# Editing a nanobody against a FeoA-like domain

The surface this nanobody covers is mostly beta strand, with neighbouring loops, on a bacterial ferrous iron transporter FeoA-like domain-containing protein. It mixes hydrophobic side chains with charged and polar ones.

Target sequence: MKKSNITAEKQLLLKKLSMANSGDEGRIVSVHGDNRFLSRITSMGLTIGSAINVIQNENKRPILVHARDTMIAINRKECEKILLEVMEK

Starting nanobody: EVQLVESGGGLVQPGGSLRLSCAASGYSVSNMILGWYRQAPGKGREFVAAISILGRTYYADSVKGRFTISRDNSKNTVYLQMNSLRAEDTAVYYCAAKTIEDIDKQYWGQGTQVTVSS

Here is the predicted structure of the unmutated complex.
Amino acid sequence: MKKSNITAEKQLLLKKLSMANSGDEGRIVSVHGDNRFLSRITSMGLTIGSAINVIQNENKRPILVHARDTMIAINRKECEKILLEVMEK
Amino acid sequence: EVQLVESGGGLVQPGGSLRLSCAASGYSVSNMILGWYRQAPGKGREFVAAISILGRTYYADSVKGRFTISRDNSKNTVYLQMNSLRAEDTAVYYCAAKTIEDIDKQYWGQGTQVTVSS
């Protein structure tokens, strides 16, 4: 496959929430899991299209996000099931 | 395998308009990030516009207000409407895509030439 020579300035990326960096701003584009998981995520106000600010992502700890007016800690296994669109500068 | 085929390029006078199409196959455009990039002679590829899976649109500052990206899910196609074209818009325009199934991979079309000249 031919390597692309793109001038990296703006790029819309897809990231698992588990791999997002502190300071990332994005929107949820996919959430998958069993009914119990989906109900819990929805009850926290996290649905397709929700804006997410990633506050803290440290190894072996839940990922802390800010969504609307709420700080939410989401465990890493759950964050692997949430996909974000992130505009990278 | 996802394939992207651009069309609609050509020669146009300054101030003119042109619409590019990017037909996708192998995956639904509703589950893709799609974008347009361009490459002028002797320069690197630069971002032009993108449409997110959620339908949000993003533009480079140099084209904002003149170009419009849109998506037609029923035709599995993305468009770039280019208005008020300038000589500086002359480039090969490439369609690019990322899918939710393989977020680390970017797909590219072969490109279509746009030439803005008197």

All structures and outcomes here are computed, and none is measured in an assay. Numbering runs sequentially along each chain rather than by an antibody scheme. Every edit is made to the binder, on the best design so far, called the incumbent.

## Design 1

In CDR3, Lys98 grazes target residues Gln11 through Leu14, and Thr99 grazes Leu14. Do Lys98→Arg and Thr99→Ser improve or spoil binding?

They are predicted to improve it, making this the incumbent. Arg98 hydrogen-bonds to target Gln11 and packs against Leu13, while Ser99 stays peripheral. Arginine's longer reach probably helps, though the edits are not tested separately.

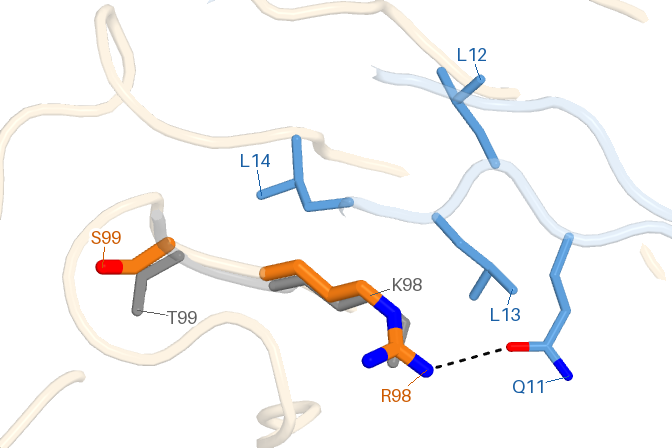
Lys98→Arg and Thr99→Ser beside target Gln11 through Leu14, with old side chains gray, new ones orange and the target blue. Only one of the repeated predictions is pictured each time, with dashes for its possible hydrogen bonds; the text counts only contacts that most of the models share.

## Design 2

In CDR2, Ser52 hydrogen-bonds to target Glu85. Ile53 does so through its backbone and also contacts Leu14 and Val29. How do Ser52→Lys and Ile53→Asp affect affinity?

Predicted affinity falls sharply, and no reliable binding arrangement emerges. Aspartate would bring negative charge to a greasy patch near target Glu85, a plausible cost.

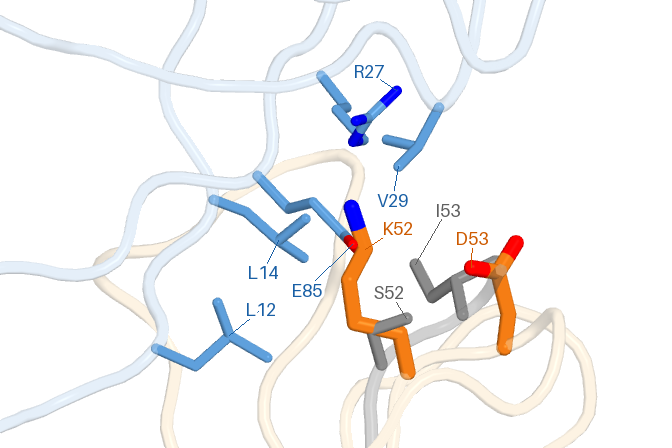
Ser52→Lys and Ile53→Asp overlaid on the earlier pose, near target Leu14, Val29 and Glu85.

## Design 3

Next to those two binder residues, Leu54 rests on target Arg27, Val29 and Glu85. Are Ser52→Thr, Ile53→Leu and Leu54→Arg likely to strengthen binding?

No, modelled binding is far weaker, with no trustworthy pose. Arg54 might repel target Arg27, or the other edits might distort the loop's fit.

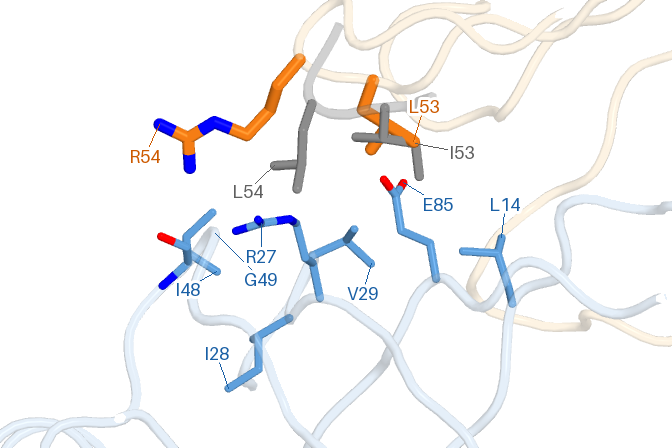
Leu54→Arg and Ile53→Leu overlaid on the earlier pose, near target Leu14, Arg27, Val29 and Glu85.

## Design 4

Ile51 in CDR2 brushes target Leu12, while Ile103 in CDR3 contacts Leu14, Lys15 and Leu83. Do Ile51→Asp and Ile103→Val make the binder less sticky?

No, it is predicted to be about equally sticky, so the incumbent stays. Asp51 makes no lasting contact. Val103 loses target Lys15 but keeps both leucines, which are probably its more important partners.

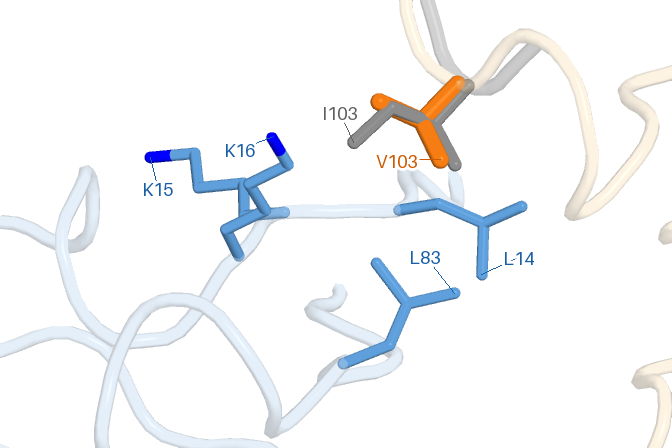
Ile103→Val beside target Leu14, Lys15 and Leu83.

## Design 5

Ile33 in CDR1 lies across target Leu12, Leu13 and Leu14, and Ile53 covers Leu14 and Val29. Do Ile33→His and Ile53→Val help or harm binding?

The prediction is that they harm it. His33 exchanges target Leu13 for Glu85, Val53 no longer reaches Leu14, and binder Arg98 slips off Leu13. Poorer hydrophobic coverage may be responsible.

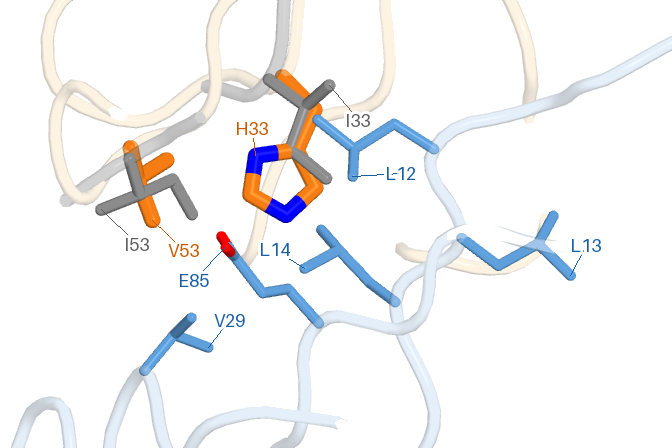
Ile33→His and Ile53→Val among target Leu12, Leu13, Leu14, Val29 and Glu85.

## Design 6

Tyr58 in CDR2 leans on target Leu12 and Met87, and Ile100 in CDR3 on Leu83. What do Tyr58→Phe and Ile100→Met do to affinity?

Computed affinity increases, and this becomes the incumbent. Both residues keep their partners, so the contacts leave the gain unexplained. Dropping a hydroxyl or adding flexibility could suit these nonpolar neighbours.

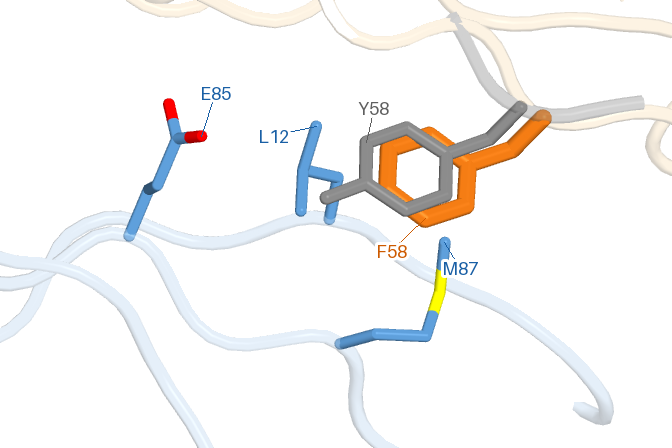
Tyr58→Phe beside target Leu12, Glu85 and Met87.

## Design 7

Ser52 hydrogen-bonds to target Glu85, while Arg98 bonds to Gln11 and touches Leu13. Should Ser52→Lys and Arg98→Lys strengthen binding?

No, they are expected to weaken it. The binder shifts, with Lys52 bonding to the target backbone at Gln11 and Val86, and Lys98 lying against Leu12 and Leu14. These contacts apparently fail to replace the original side-chain bonds.

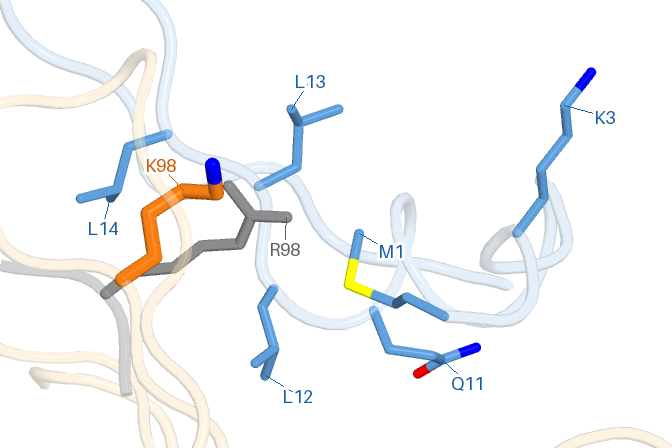
Arg98→Lys beside target Gln11 through Leu14.

## Design 8

Phe58 contacts target Leu12 and Met87, whereas neighbouring Tyr59 has no steady partner. Is the binder less sticky with Phe58→Ser and Tyr59→Asn?

No, modelled stickiness is about the same, and the incumbent remains. Ser58 only skims target Lys10, and Asn59 finds no partner. The ring seems dispensable, although a new bond from binder Leu54's backbone to target Glu85 may compensate.

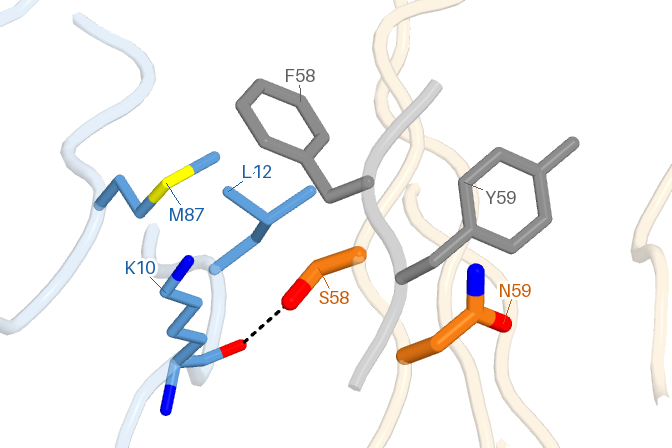
Phe58→Ser and Tyr59→Asn near target Lys10, Leu12 and Met87.

## Design 9

Ile33 spans target Leu12 through Leu14, and Arg98 engages Gln11 and Leu13. Do Ile33→Leu and Arg98→Lys improve or spoil binding?

They spoil predicted binding badly. Leu33 retains all three leucines, but Lys98 loses the hydrogen bond and only grazes target Leu13 and Leu14. That loss probably matters, though leucine's different branching may also contribute.

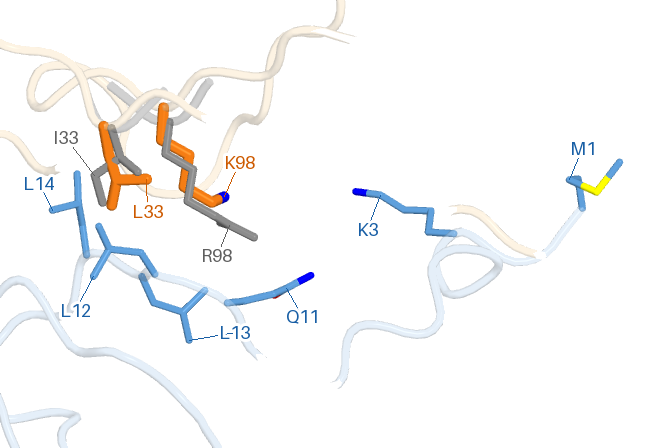
Ile33→Leu and Arg98→Lys beside target Gln11 through Leu14.

## Design 10

Binder Ile33, Ile53 and Ile103 all meet target Leu14. How does affinity respond to Ile33→Leu, Ile53→Asn and Ile103→Thr?

Predicted affinity drops steeply. The binder docks differently, with Leu33 on target Leu64 and Met71, Asn53 bonded to Gln56, and Thr103 on Pro62 and Ala73. Two polar replacements around Leu14 probably undermine the original site.

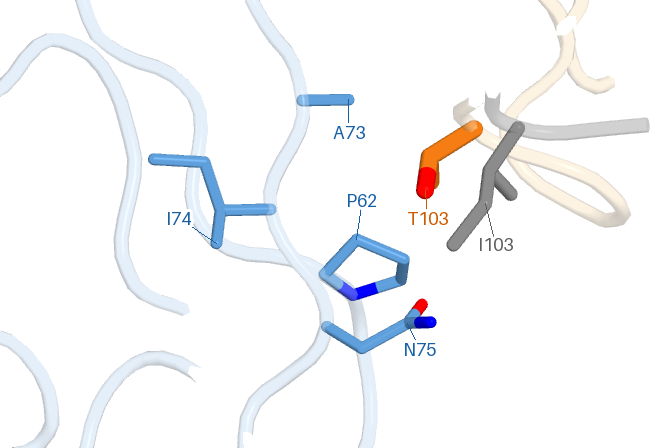
Ile103→Thr, with the old binder overlaid on the new pose, near target Pro62 and Ala73.

## Design 11

Ile33 covers target Leu12 through Leu14; Leu54 meets Arg27, Val29, Gly49 and Glu85; Ile103 meets Leu14, Lys15 and Leu83. Are Ile33→Val, Leu54→Met and Ile103→Val likely to strengthen binding?

Yes, binding is predicted to strengthen, giving a new incumbent. Met54 additionally reaches target Ile48 and bonds to Glu85 through its backbone. Val33 gives up target Leu13 and Val103 gives up Lys15, while binder Ala50 and Ser52 gain Leu12 and Phe47 gains Met87. Smaller valines and a flexible methionine may seat the binder more snugly, but credit cannot be divided.

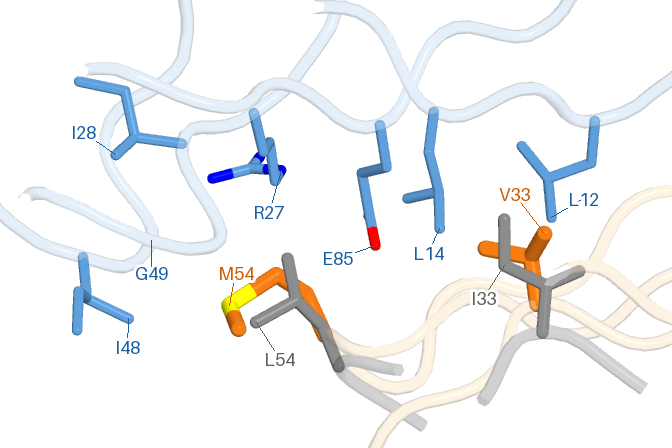
Leu54→Met and Ile33→Val among target Leu12, Leu14, Arg27, Ile48 and Glu85.

## Design 12

Ala50 in CDR2 sits against target Leu12, and Arg98 holds Gln11 and Leu13. Do Ala50→Leu and Arg98→Met make the binder less sticky?

Yes, far less sticky in the prediction, which yields no dependable pose. Leu50 may crowd target Leu12, and methionine cannot reproduce arginine's hydrogen bond.

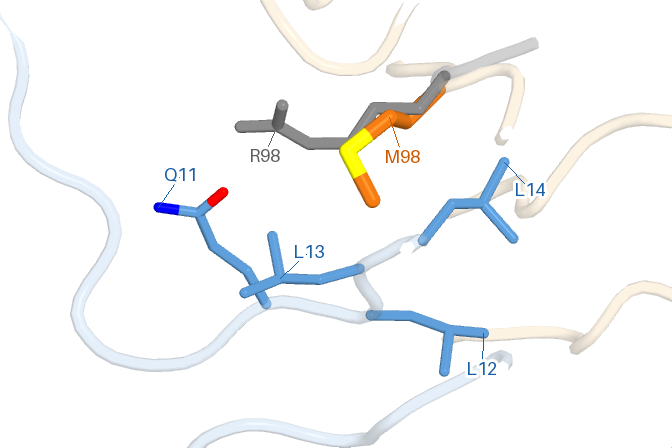
Arg98→Met overlaid on the earlier pose, beside target Gln11 through Leu14.

## Design 13

Met54 touches target Arg27, Val29, Ile48, Gly49 and Glu85, while Met100 touches Val29 and Leu83. Do Met54→Thr and Met100→Gln help or harm binding?

Modelled binding suffers. Thr54 adds a hydrogen bond to target Glu85 but loses its other partners, and Gln100 keeps only Leu83. The extra bond apparently does not repay the lost packing.

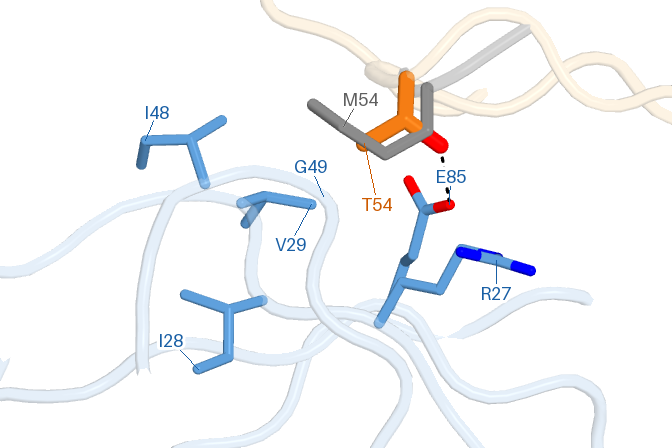
Met54→Thr near target Arg27, Val29, Ile48 and Glu85.

## Design 14

Val33 contacts target Leu12 and Leu14, Met54 extends past Val29 to Ile48, and Val103 contacts Leu14 and Leu83. What happens to affinity with Val33→Ala, Met54→Leu and Val103→Pro?

Computed affinity decreases greatly. Ala33 loses target Leu14, Leu54 loses Ile48, and binder Arg98 no longer bonds to Gln11. Pro103 keeps its partners but may bend CDR3. Leu54 served in earlier incumbents, so it is unlikely to explain the whole drop.

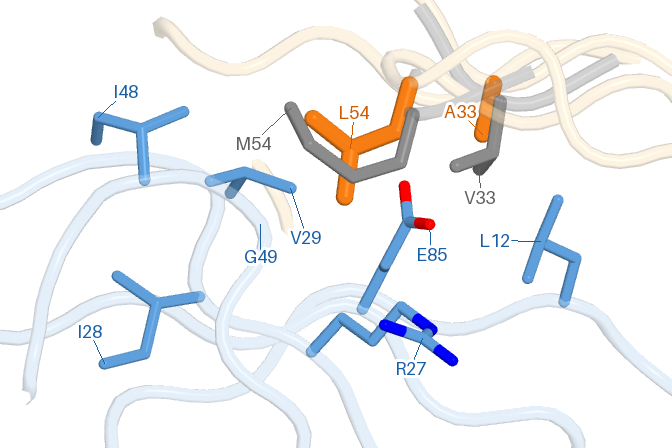
Met54→Leu and Val33→Ala near target Leu12, Val29, Ile48 and Glu85.

## Design 15

Met54 lies between target Arg27 and Glu85, Tyr59 brushes Lys10, and Arg98 bonds to Gln11. Should Met54→Glu, Tyr59→Met and Arg98→Lys strengthen binding?

No, predicted binding is much weaker, and no convincing complex forms. Glu54 could pair with target Arg27 but might repel Glu85, and Lys98 has lacked the Gln11 bond in earlier designs.

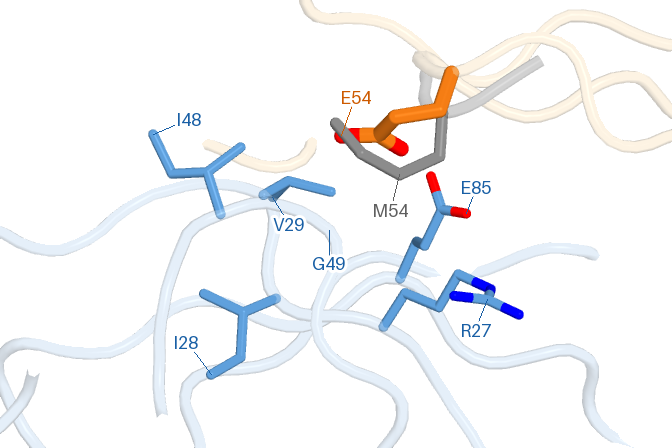
Met54→Glu overlaid on the earlier pose, near target Arg27, Val29 and Glu85.

## Design 16

Val33 rests on target Leu12 and Leu14, and Phe58 on Leu12 and Met87. Is the binder less sticky with Val33→Thr and Phe58→Trp?

Yes, it is expected to be far less sticky. The pose shifts, and Trp58 touches target Gln11 through Leu13, hydrogen-bonding to Glu88 and the Gln11 backbone. Thr33 loses target Leu14, while binder Phe47 and Ala50 lose their contacts. The bulky ring may displace the binder, and threonine may be too polar.

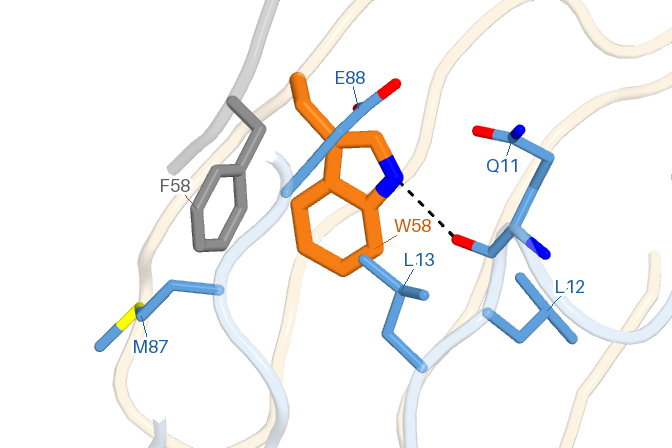
Phe58→Trp near target Gln11, Leu12, Met87 and Glu88.

## Design 17

Ile51 just reaches target Leu12, while Arg98 engages Gln11 and Leu13. Do Ile51→Val and Arg98→Gly improve or spoil binding?

They are predicted to spoil it severely, leaving no credible pose. Since position 51 tolerated aspartate in design 4, removing the arginine side chain is the likelier cause.

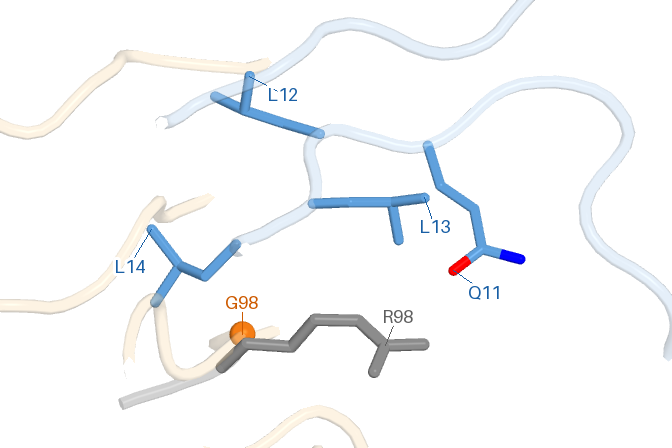
Arg98→Gly overlaid on the earlier pose, beside target Gln11 through Leu14.

## What the predictions favor

Design 11 is the best overall, carrying Ile33→Val, Leu54→Met, Tyr58→Phe, Lys98→Arg, Thr99→Ser, Ile100→Met and Ile103→Val. Its predicted binding is far better than the starting nanobody's, with moderate confidence in the modelled interface.

Final nanobody: EVQLVESGGGLVQPGGSLRLSCAASGYSVSNMVLGWYRQAPGKGREFVAAISIMGRTFYADSVKGRFTISRDNSKNTVYLQMNSLRAEDTAVYYCAARSMEDVDKQYWGQGTQVTVSS

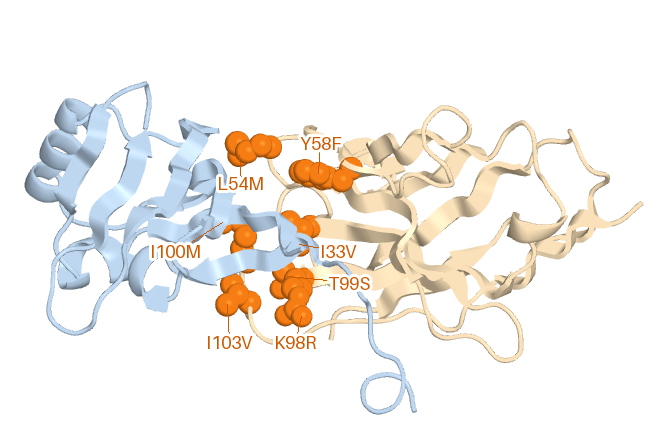
The final complex, with the target pale blue, the binder pale orange and side chains that differ from the start as orange spheres.

The predictions favor hydrophobic coverage of target Leu12, Leu14, Val29 and Leu83. On the binder, that means valine or isoleucine at 33 and 103, isoleucine at 53, and methionine at 100 and 54, the latter reaching target Ile48. Small residues fit at 50 and 52.

Hydrogen bonds complete the interface: Arg98 to target Gln11, and Ser52 and the CDR2 backbone to target Glu85. Every design that replaces Arg98 loses predicted affinity, although each also carries other edits. Binder positions 51 and 59 look more forgiving, and 58 accepts phenylalanine or serine.

The predictions discourage polar or charged residues at binder positions 33, 53 and 54, and added bulk at 50, 52 and 58. New hydrogen bonds seem a poor trade when they cost hydrophobic packing.